# Side-chain requirements of a minibinder designed against corrinoid adenosyltransferase

Target, corrinoid adenosyltransferase: MKVYTRTGDAGTTSLVGGVRVPKDSARIEAYGTVDELNSYIGVLTAYPKCPPEERALLIFVQNKLFNIGAYLATPGENAETPVSFSDVERLEKSIDEMERMTPPVDQFILPGGCTLSAQAHVARTVARRAERRITAFISAEKASVSPVVMSFINRLSDWFYVFARYNNVISDAQETFWDKNC

Starting binder, 64 residues: NEEDLRSYRRFARILEPRLRELREEMREARAAGDEEALADAEESYRRAMWNYEWALQKIREAQQ

Here is the predicted structure of the unmutated complex.
Amino acid sequence: MKVYTRTGDAGTTSLVGGVRVPKDSARIEAYGTVDELNSYIGVLTAYPKCPPEERALLIFVQNKLFNIGAYLATPGENAETPVSFSDVERLEKSIDEMERMTPPVDQFILPGGCTLSAQAHVARTVARRAERRITAFISAEKASVSPVVMSFINRLSDWFYVFARYNNVISDAQETFWDKNC
Amino acid sequence: NEEDLRSYRRFARILEPRLRELREEMREARAAGDEEALADAEESYRRAMWNYEWALQKIREAQQ
């Protein structure tokens, strides 16, 4: 089978089960943004400086995001929930561990620092966009999306924020505070 | 507790190779006469060492 089929050249694509929809539909935007997020996670795991335990967690997240993408691409209301609250708790435990090593701040920081941290901030913003696109999909199509999916993606954006801060600490990179008067 | 102790030990282990890298950077900057690179590496080393000593303190506190 060829990688390309040309059936998408007219601006439509297939859902799971063969139903054709416009490529710009709210459903396509939702799982397409989850796919984009998963690709950015691949960038993070490719860094040699990505700590091994967090790399392993990110690969686990990639598998869950693949399941979430398939879930969003499946028409109907009986699709099996692709993540659990224990998966959310796993993210929360990892956040807490990294936060122990990360000084609190009382000012807004600019996204940046070492390269891995800057990229983690990009992943954070893509995760936030994925959340908005899933919300728009729910609203536009009256879709049934399990609340734990939203919890997982929302918590994942928190995880990227803390991960970015943590990697700046372990790489001794300075963070820049926002100067609203500059 | 044991989970906290594991976390502090892991943090220290991550910082050890970073400290070695910074010592190498200081040696290279000194040999090249690059005063700006030397000052930057020395500042980075000071920050990394502070974090490392902090982790060792936490490990001692957890072991009593």

The site on the target combined helical residues (E53, E97, R100, M101, Y166 and V169 to S171) with loop residues (K49, T102 to P104 and D172 to Q174). It presented a largely nonpolar patch, formed by M101, Y166, V169 and I170, together with charged groups of both signs. The binder faced it with two helices. The first spanned the patch and the charged residues, while the second met target M101, D172 and Q174.

All structures and effects described here were computed rather than measured, each effect by comparing the predicted interface of a candidate with that of the current lead, the best design up to that point.

## 1. Candidate R47K/W54D

Both edits lay in the binder's second helix, where R47 hydrogen-bonded to the backbone of target D172 and rested against Q174, and W54 lay against target M101. In the R47K/W54D variant, the predicted interaction with the target was weakened, and the starting design remained the lead.

No reliable binding mode emerged. Aspartate is a poor partner for methionine, and lysine lacks arginine's broad hydrogen-bonding group, so either edit could have been responsible.

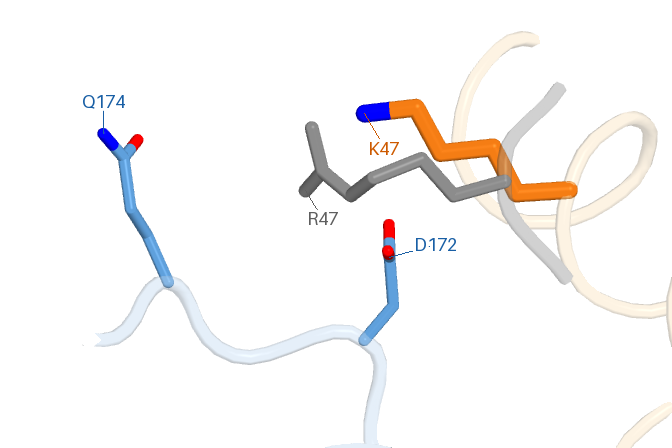
R47K near target D172 and Q174, with the old side chain in gray, the new one in orange and target residues in blue. Only one of the repeated predictions is pictured each time, with dashes for its possible hydrogen bonds; some don't hold up in repeat predictions, and the text doesn't count them.

## 2. Candidate P17A

Binder P17 sat within the first helix and made no consistent contact with the target. Relative to the current lead, P17A was predicted to be highly beneficial for binding, and it was carried forward.

A17 did not engage the target either, and binder D4 stopped packing against target R100, so the contacts did not explain the gain. Proline lacks the amide hydrogen needed for helical hydrogen bonding, whereas alanine favors helices. The edit may therefore have steadied the helix that carried much of the interface.

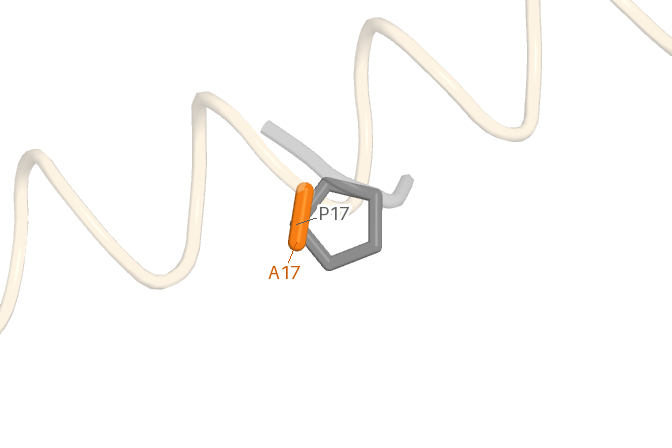
P17A, with no target residue close enough to be drawn.

## 3. Candidate R6G/I14V

In the first helix, R6 formed salt bridges with target E53 and E97, and I14 leaned on target I170. Compared with the current lead, R6G/I14V made a much poorer predicted binder and was discarded.

The complex could not be modelled with confidence. Glycine removed a charge and may have loosened the helix, while the shorter valine may have fallen short of I170. These effects could not be separated.

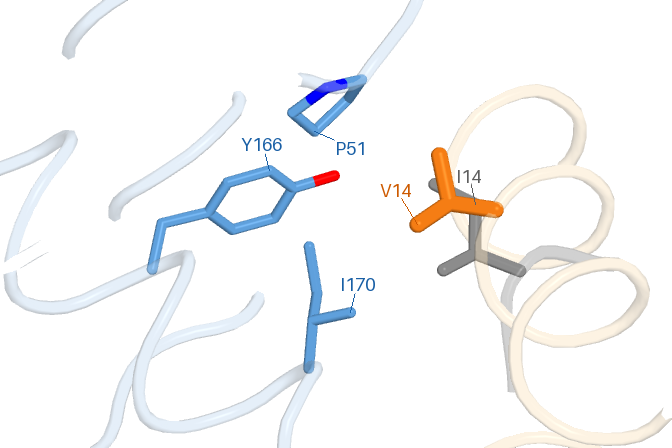
I14V beside target P51, Y166 and I170.

## 4. Candidate R10F

Binder R10, in the first helix, lay against target E53 and formed salt bridges with E53 and E54. In the R10F variant, the computed interaction was greatly weakened, and the lead was unchanged.

The candidate had no dependable placement on the target. A phenyl ring cannot pair with carboxylates, which suggested that this acidic part of the site needed arginine's charge more than its bulk.

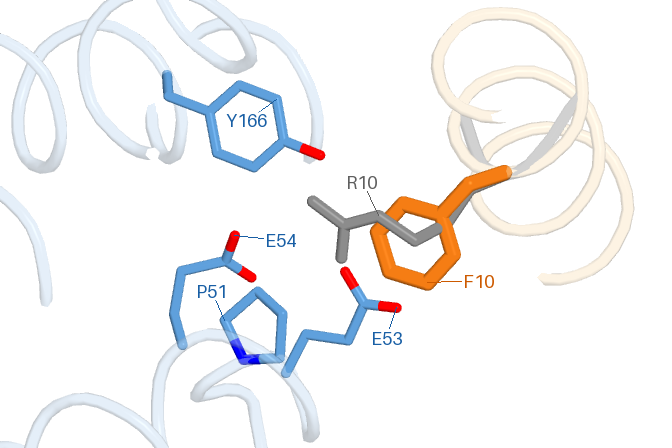
R10F, laid onto the earlier design's pose, with target P51, E53, E54 and Y166.

## 5. Candidate E3S/R10V

Near the start of the first helix, E3 formed a salt bridge with target K93, while R10 paired with target E53 and E54. E3S/R10V was predicted to be highly detrimental to binding relative to the current lead and was not kept.

The binder's position was again uncertain. Neither replacement could form a salt bridge, and valine is also a weak helix former. The loss agreed with that of R10F, although E3S may have contributed.

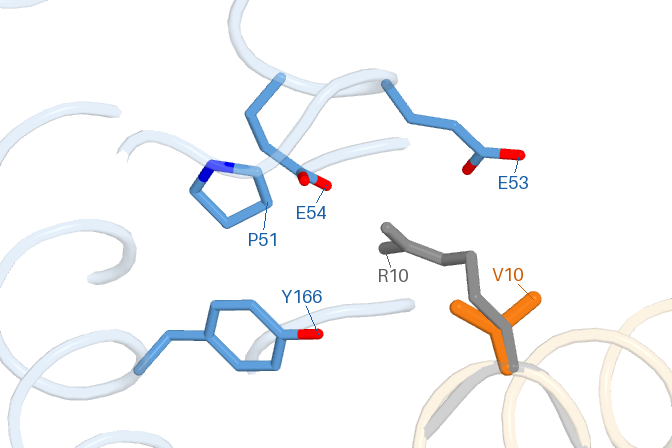
R10V, laid onto the earlier design's pose, with target P51, E53, E54 and Y166.

## 6. Candidate A37G

Binder A37 lay in the second helix, without steady contact with the target. Relative to the current lead, A37G gave a roughly equivalent predicted binder, and alanine was retained.

G37 also stayed clear of the target, although binder R18 now packed against target D172. Any helix stability lost to glycine apparently mattered little at this position outside the interface.

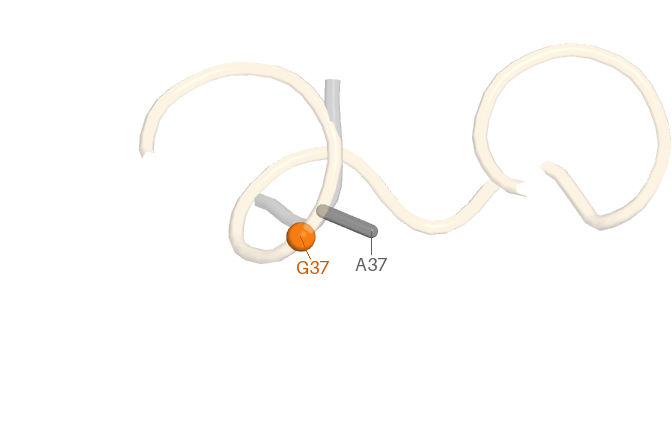
A37G, with no target residue near enough to be shown.

## 7. Candidate F11H

Binder F11 projected from the first helix onto target M101, Y166, V169 and I170. In the F11H variant, the modelled interaction was severely weakened, and the edit was rejected.

No well-defined complex was obtained. Histidine keeps an aromatic ring, but its nitrogens need hydrogen-bonding partners, and burying them against this nonpolar patch was probably costly.

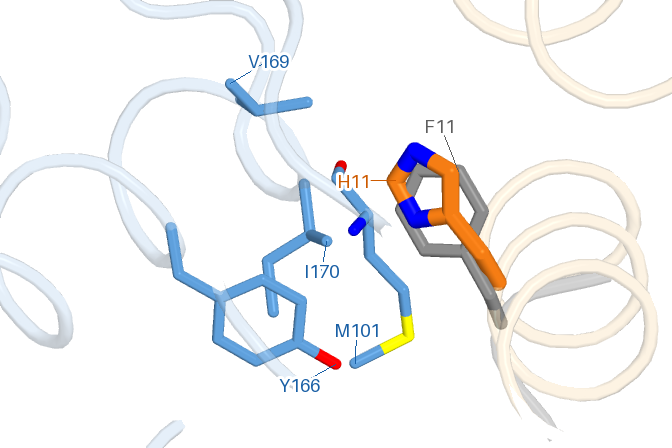
F11H with target M101, Y166, V169 and I170.

## 8. Candidate R9K/F11L

In the first helix, R9 had no lasting contact with the target, whereas F11 covered the target's nonpolar patch. Relative to the current lead, R9K/F11L was expected to be highly beneficial for binding, and both edits joined P17A in the new lead.

K9 stayed off the target, and L11 packed only against target M101. Binder E3 and D4 gained packing against target R100, with E3 also forming a salt bridge to it. Binder Y8 and W54 came away from target M101, and R10 no longer packed on target E53. A smaller but still nonpolar side chain at position 11 may have let the helix settle differently, although neither edit was tested alone.

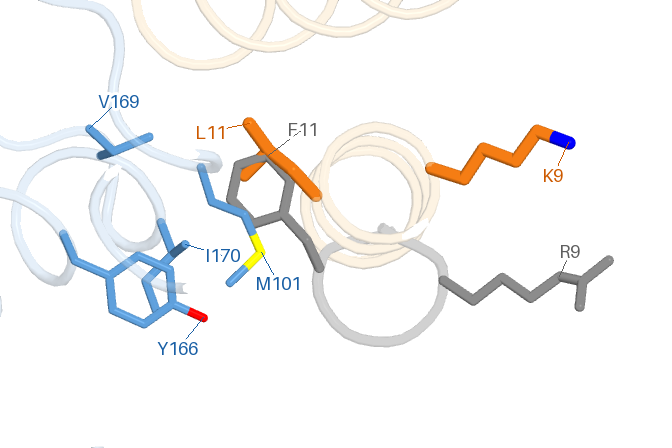
F11L and R9K, with target M101, Y166, V169 and I170.

## 9. Candidate R18K

Binder R18, in the first helix, packed against target D172 and formed a salt bridge with it, while lying near the like charge of target K49. Relative to the current lead, R18K made a far poorer predicted binder and was dropped.

K18 kept the packing and the salt bridge and was no longer close to K49, so the contacts did not account for the loss. Arginine's planar guanidinium group may have held the carboxylate in a geometry that lysine could not reproduce.

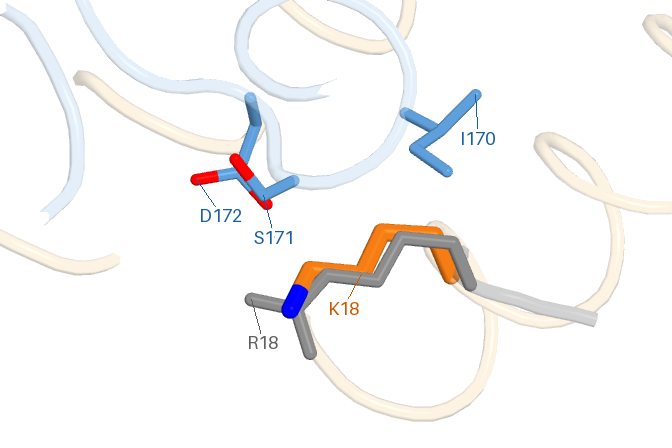
R18K beside target I170, S171 and D172.

## 10. Candidate S44R/R47Q

From the second helix, S44 hydrogen-bonded to target D172 and R47 to its backbone. Both packed against that residue, and R47 also reached target Q174. In the S44R/R47Q variant, the predicted interaction was weakened, and the lead stood.

R44 packed against D172, formed a salt bridge with it and hydrogen-bonded to the backbone of target S171, while binder S7 gained contact with target M101. Q47 still touched D172 but lost the backbone hydrogen bond and Q174. The new salt bridge apparently did not replace the original arrangement around this loop, although the cost could not be assigned to one edit.

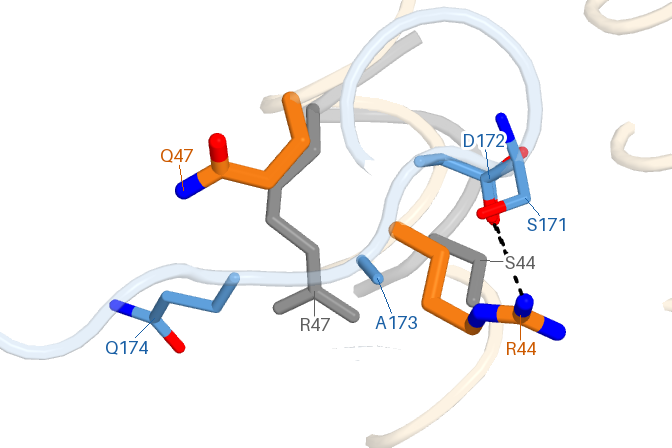
S44R and R47Q with target S171, D172, A173 and Q174.

## 11. Candidate R47H

This edit changed only R47, which bound the backbone of target D172 and lay along D172 and Q174. R47H was predicted to be detrimental to binding relative to the current lead and was not adopted.

H47 preserved the same contacts, leaving no direct explanation. Histidine is shorter and mostly uncharged, so arginine's reach and positive charge near D172 may both have mattered.

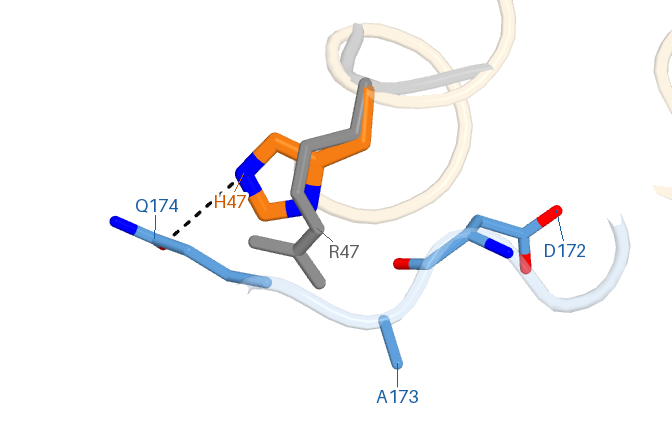
R47H beside target D172, A173 and Q174.

## 12. Candidate L15S

Binder L15, in the first helix, only grazed target V169 and I170. Compared with the current lead, L15S gave a much poorer predicted binder, and leucine was kept.

S15 had no steady contact with the target. Binder N51 exchanged its packing on target V169 for a hydrogen bond to that residue's backbone, and packing was lost between binder E3 and target R100 and between binder S44 and target D172. Such scattered changes suggested that L15 helped hold the binder's helices in position.

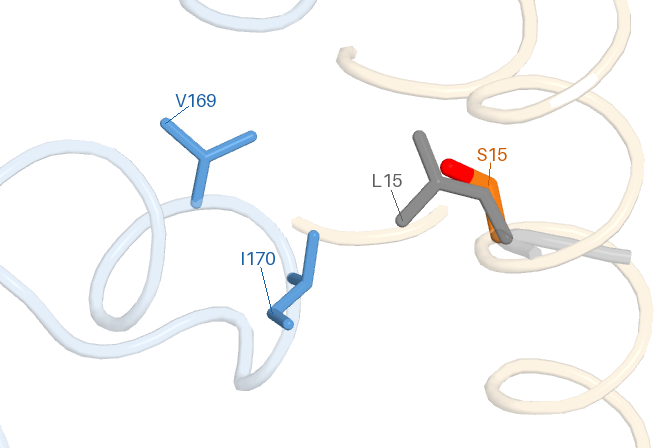
L15S near target V169 and I170.

## 13. Candidate R18P/S44E

R18 in the first helix and S44 in the second converged on target D172, through a salt bridge and a hydrogen bond respectively. In the R18P/S44E variant, the computed interaction was greatly weakened, and neither edit was retained.

No convincing binding mode was found. Proline removed the positive charge and probably distorted the helix, while glutamate would be expected to repel D172. Either might have sufficed.

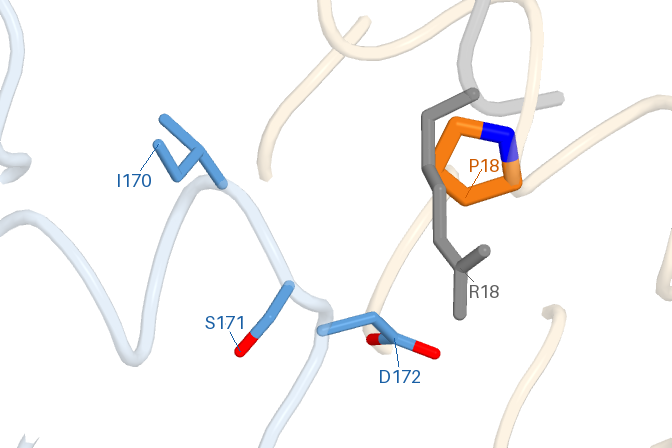
R18P with target I170, S171 and D172.

## 14. Candidate S7I/W54I

In the current lead, S7 of the first helix touched and hydrogen-bonded to target R100, and W54 of the second lay across target T102, P103 and P104. S7I/W54I was predicted to be highly detrimental to binding and was set aside.

I7 packed against target E97, R100 and M101 without the hydrogen bond, and I54 lost steady contact. Binder R6 gained a salt bridge to target E97, and R10 packed on target E53 and hydrogen-bonded to Y166. However, binder E3 and D4 stopped packing on target R100, and W50 left target P103. Tryptophan rings stack well on prolines, so release of this loop was a plausible cause, as was crowding at position 7.

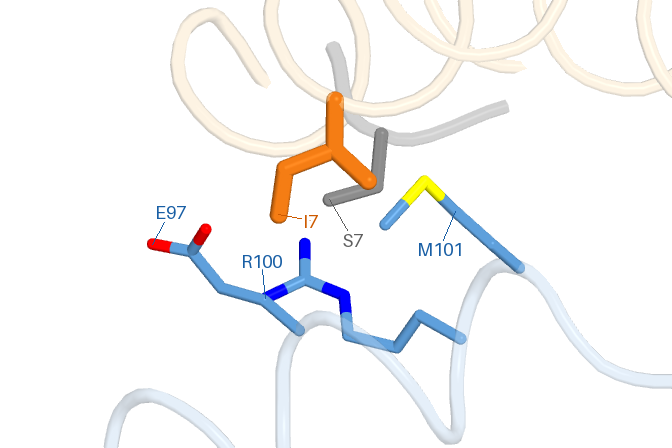
S7I with target E97, R100 and M101.

## 15. Candidate R10G/W50Y

R10 of the first helix now formed salt bridges with target E53 and E97 and rested on M101, while W50 of the second lay against target P103. Relative to the current lead, R10G/W50Y made a poorer predicted binder and was not carried forward.

G10 merely brushed M101, and Y50 made no consistent contact. The loss of charge pairing and the smaller ring at position 50 may each have contributed.

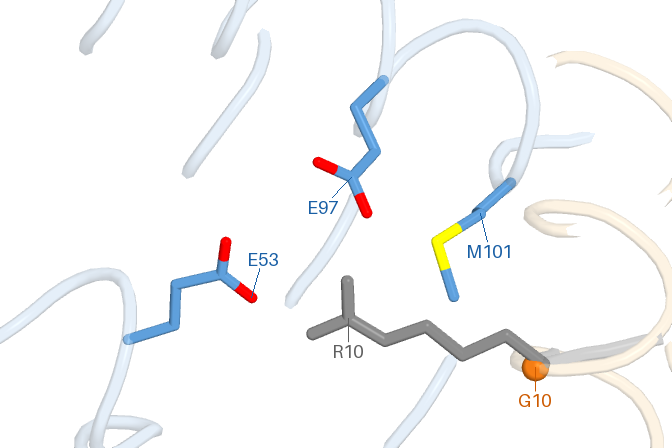
R10G with target E53, E97 and M101.

## 16. Candidate R10L/R47F

These edits replaced R10, the first-helix partner of target E53 and E97, and R47, which bound the backbone of target D172 from the second helix. In the R10L/R47F variant, the predicted interaction was greatly weakened, and the lead did not change.

L10 still packed on target M101 and F47 on target D172 and Q174, and binder S7 gained contact with M101. The arginines' salt bridges and backbone hydrogen bond were gone, however, suggesting that packing alone could not replace polar interactions at these positions.

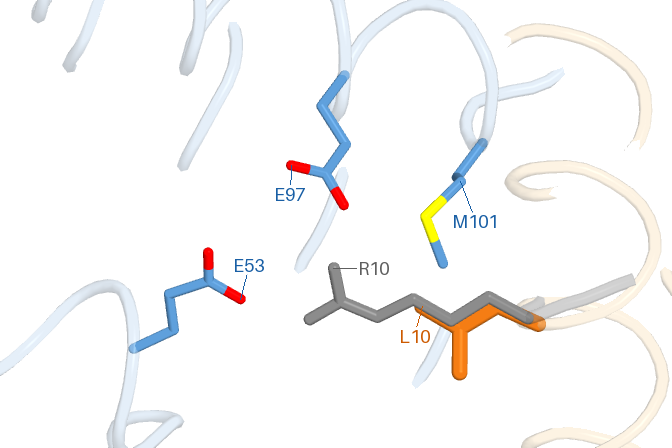
R10L with target E53, E97 and M101.

## The resulting design

The best design overall was candidate 8, carrying R9K, F11L and P17A. It was predicted to bind far better than the starting design, with a confidently modelled interface.

Final sequence: NEEDLRSYKRLARILEARLRELREEMREARAAGDEEALADAEESYRRAMWNYEWALQKIREAQQ

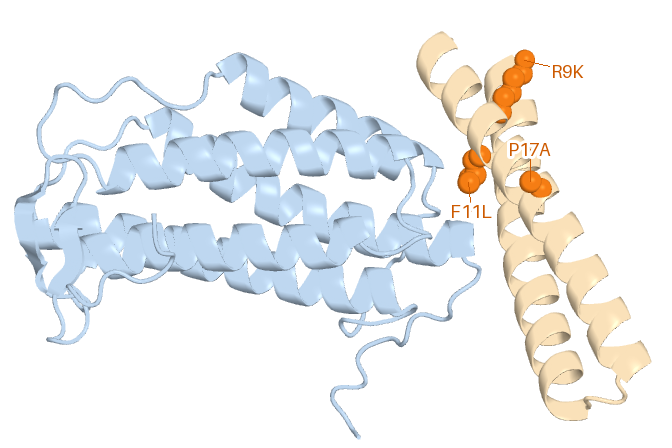
The whole final complex, with the target in pale blue, the binder in pale orange and side chains that differ from the start as orange spheres.

## What the predictions favored

The predictions favored a nonpolar center flanked by matched polar contacts. Binder L11 and I14 met target M101 and I170, with L15 probably supporting them. Leucine at position 11, tested together with R9K, was preferred to phenylalanine, and polar replacements at 11 or 15 were strongly disfavored.

Arginine was favored at position 10, facing target E53 and E97, and at 18 and 47, facing target D172. Every candidate that replaced one of these was predicted to bind less well, even when the contacts survived. The best model also placed acidic E3 and D4 and the small, polar S7 against target R100, S44 against target D172, and W50 and W54 on the target loop around P103, although none of these was varied alone.

The predictions thus argued against proline within the first helix, nonpolar side chains facing the target's carboxylates, and treating lysine or histidine as equivalent to arginine at the interface.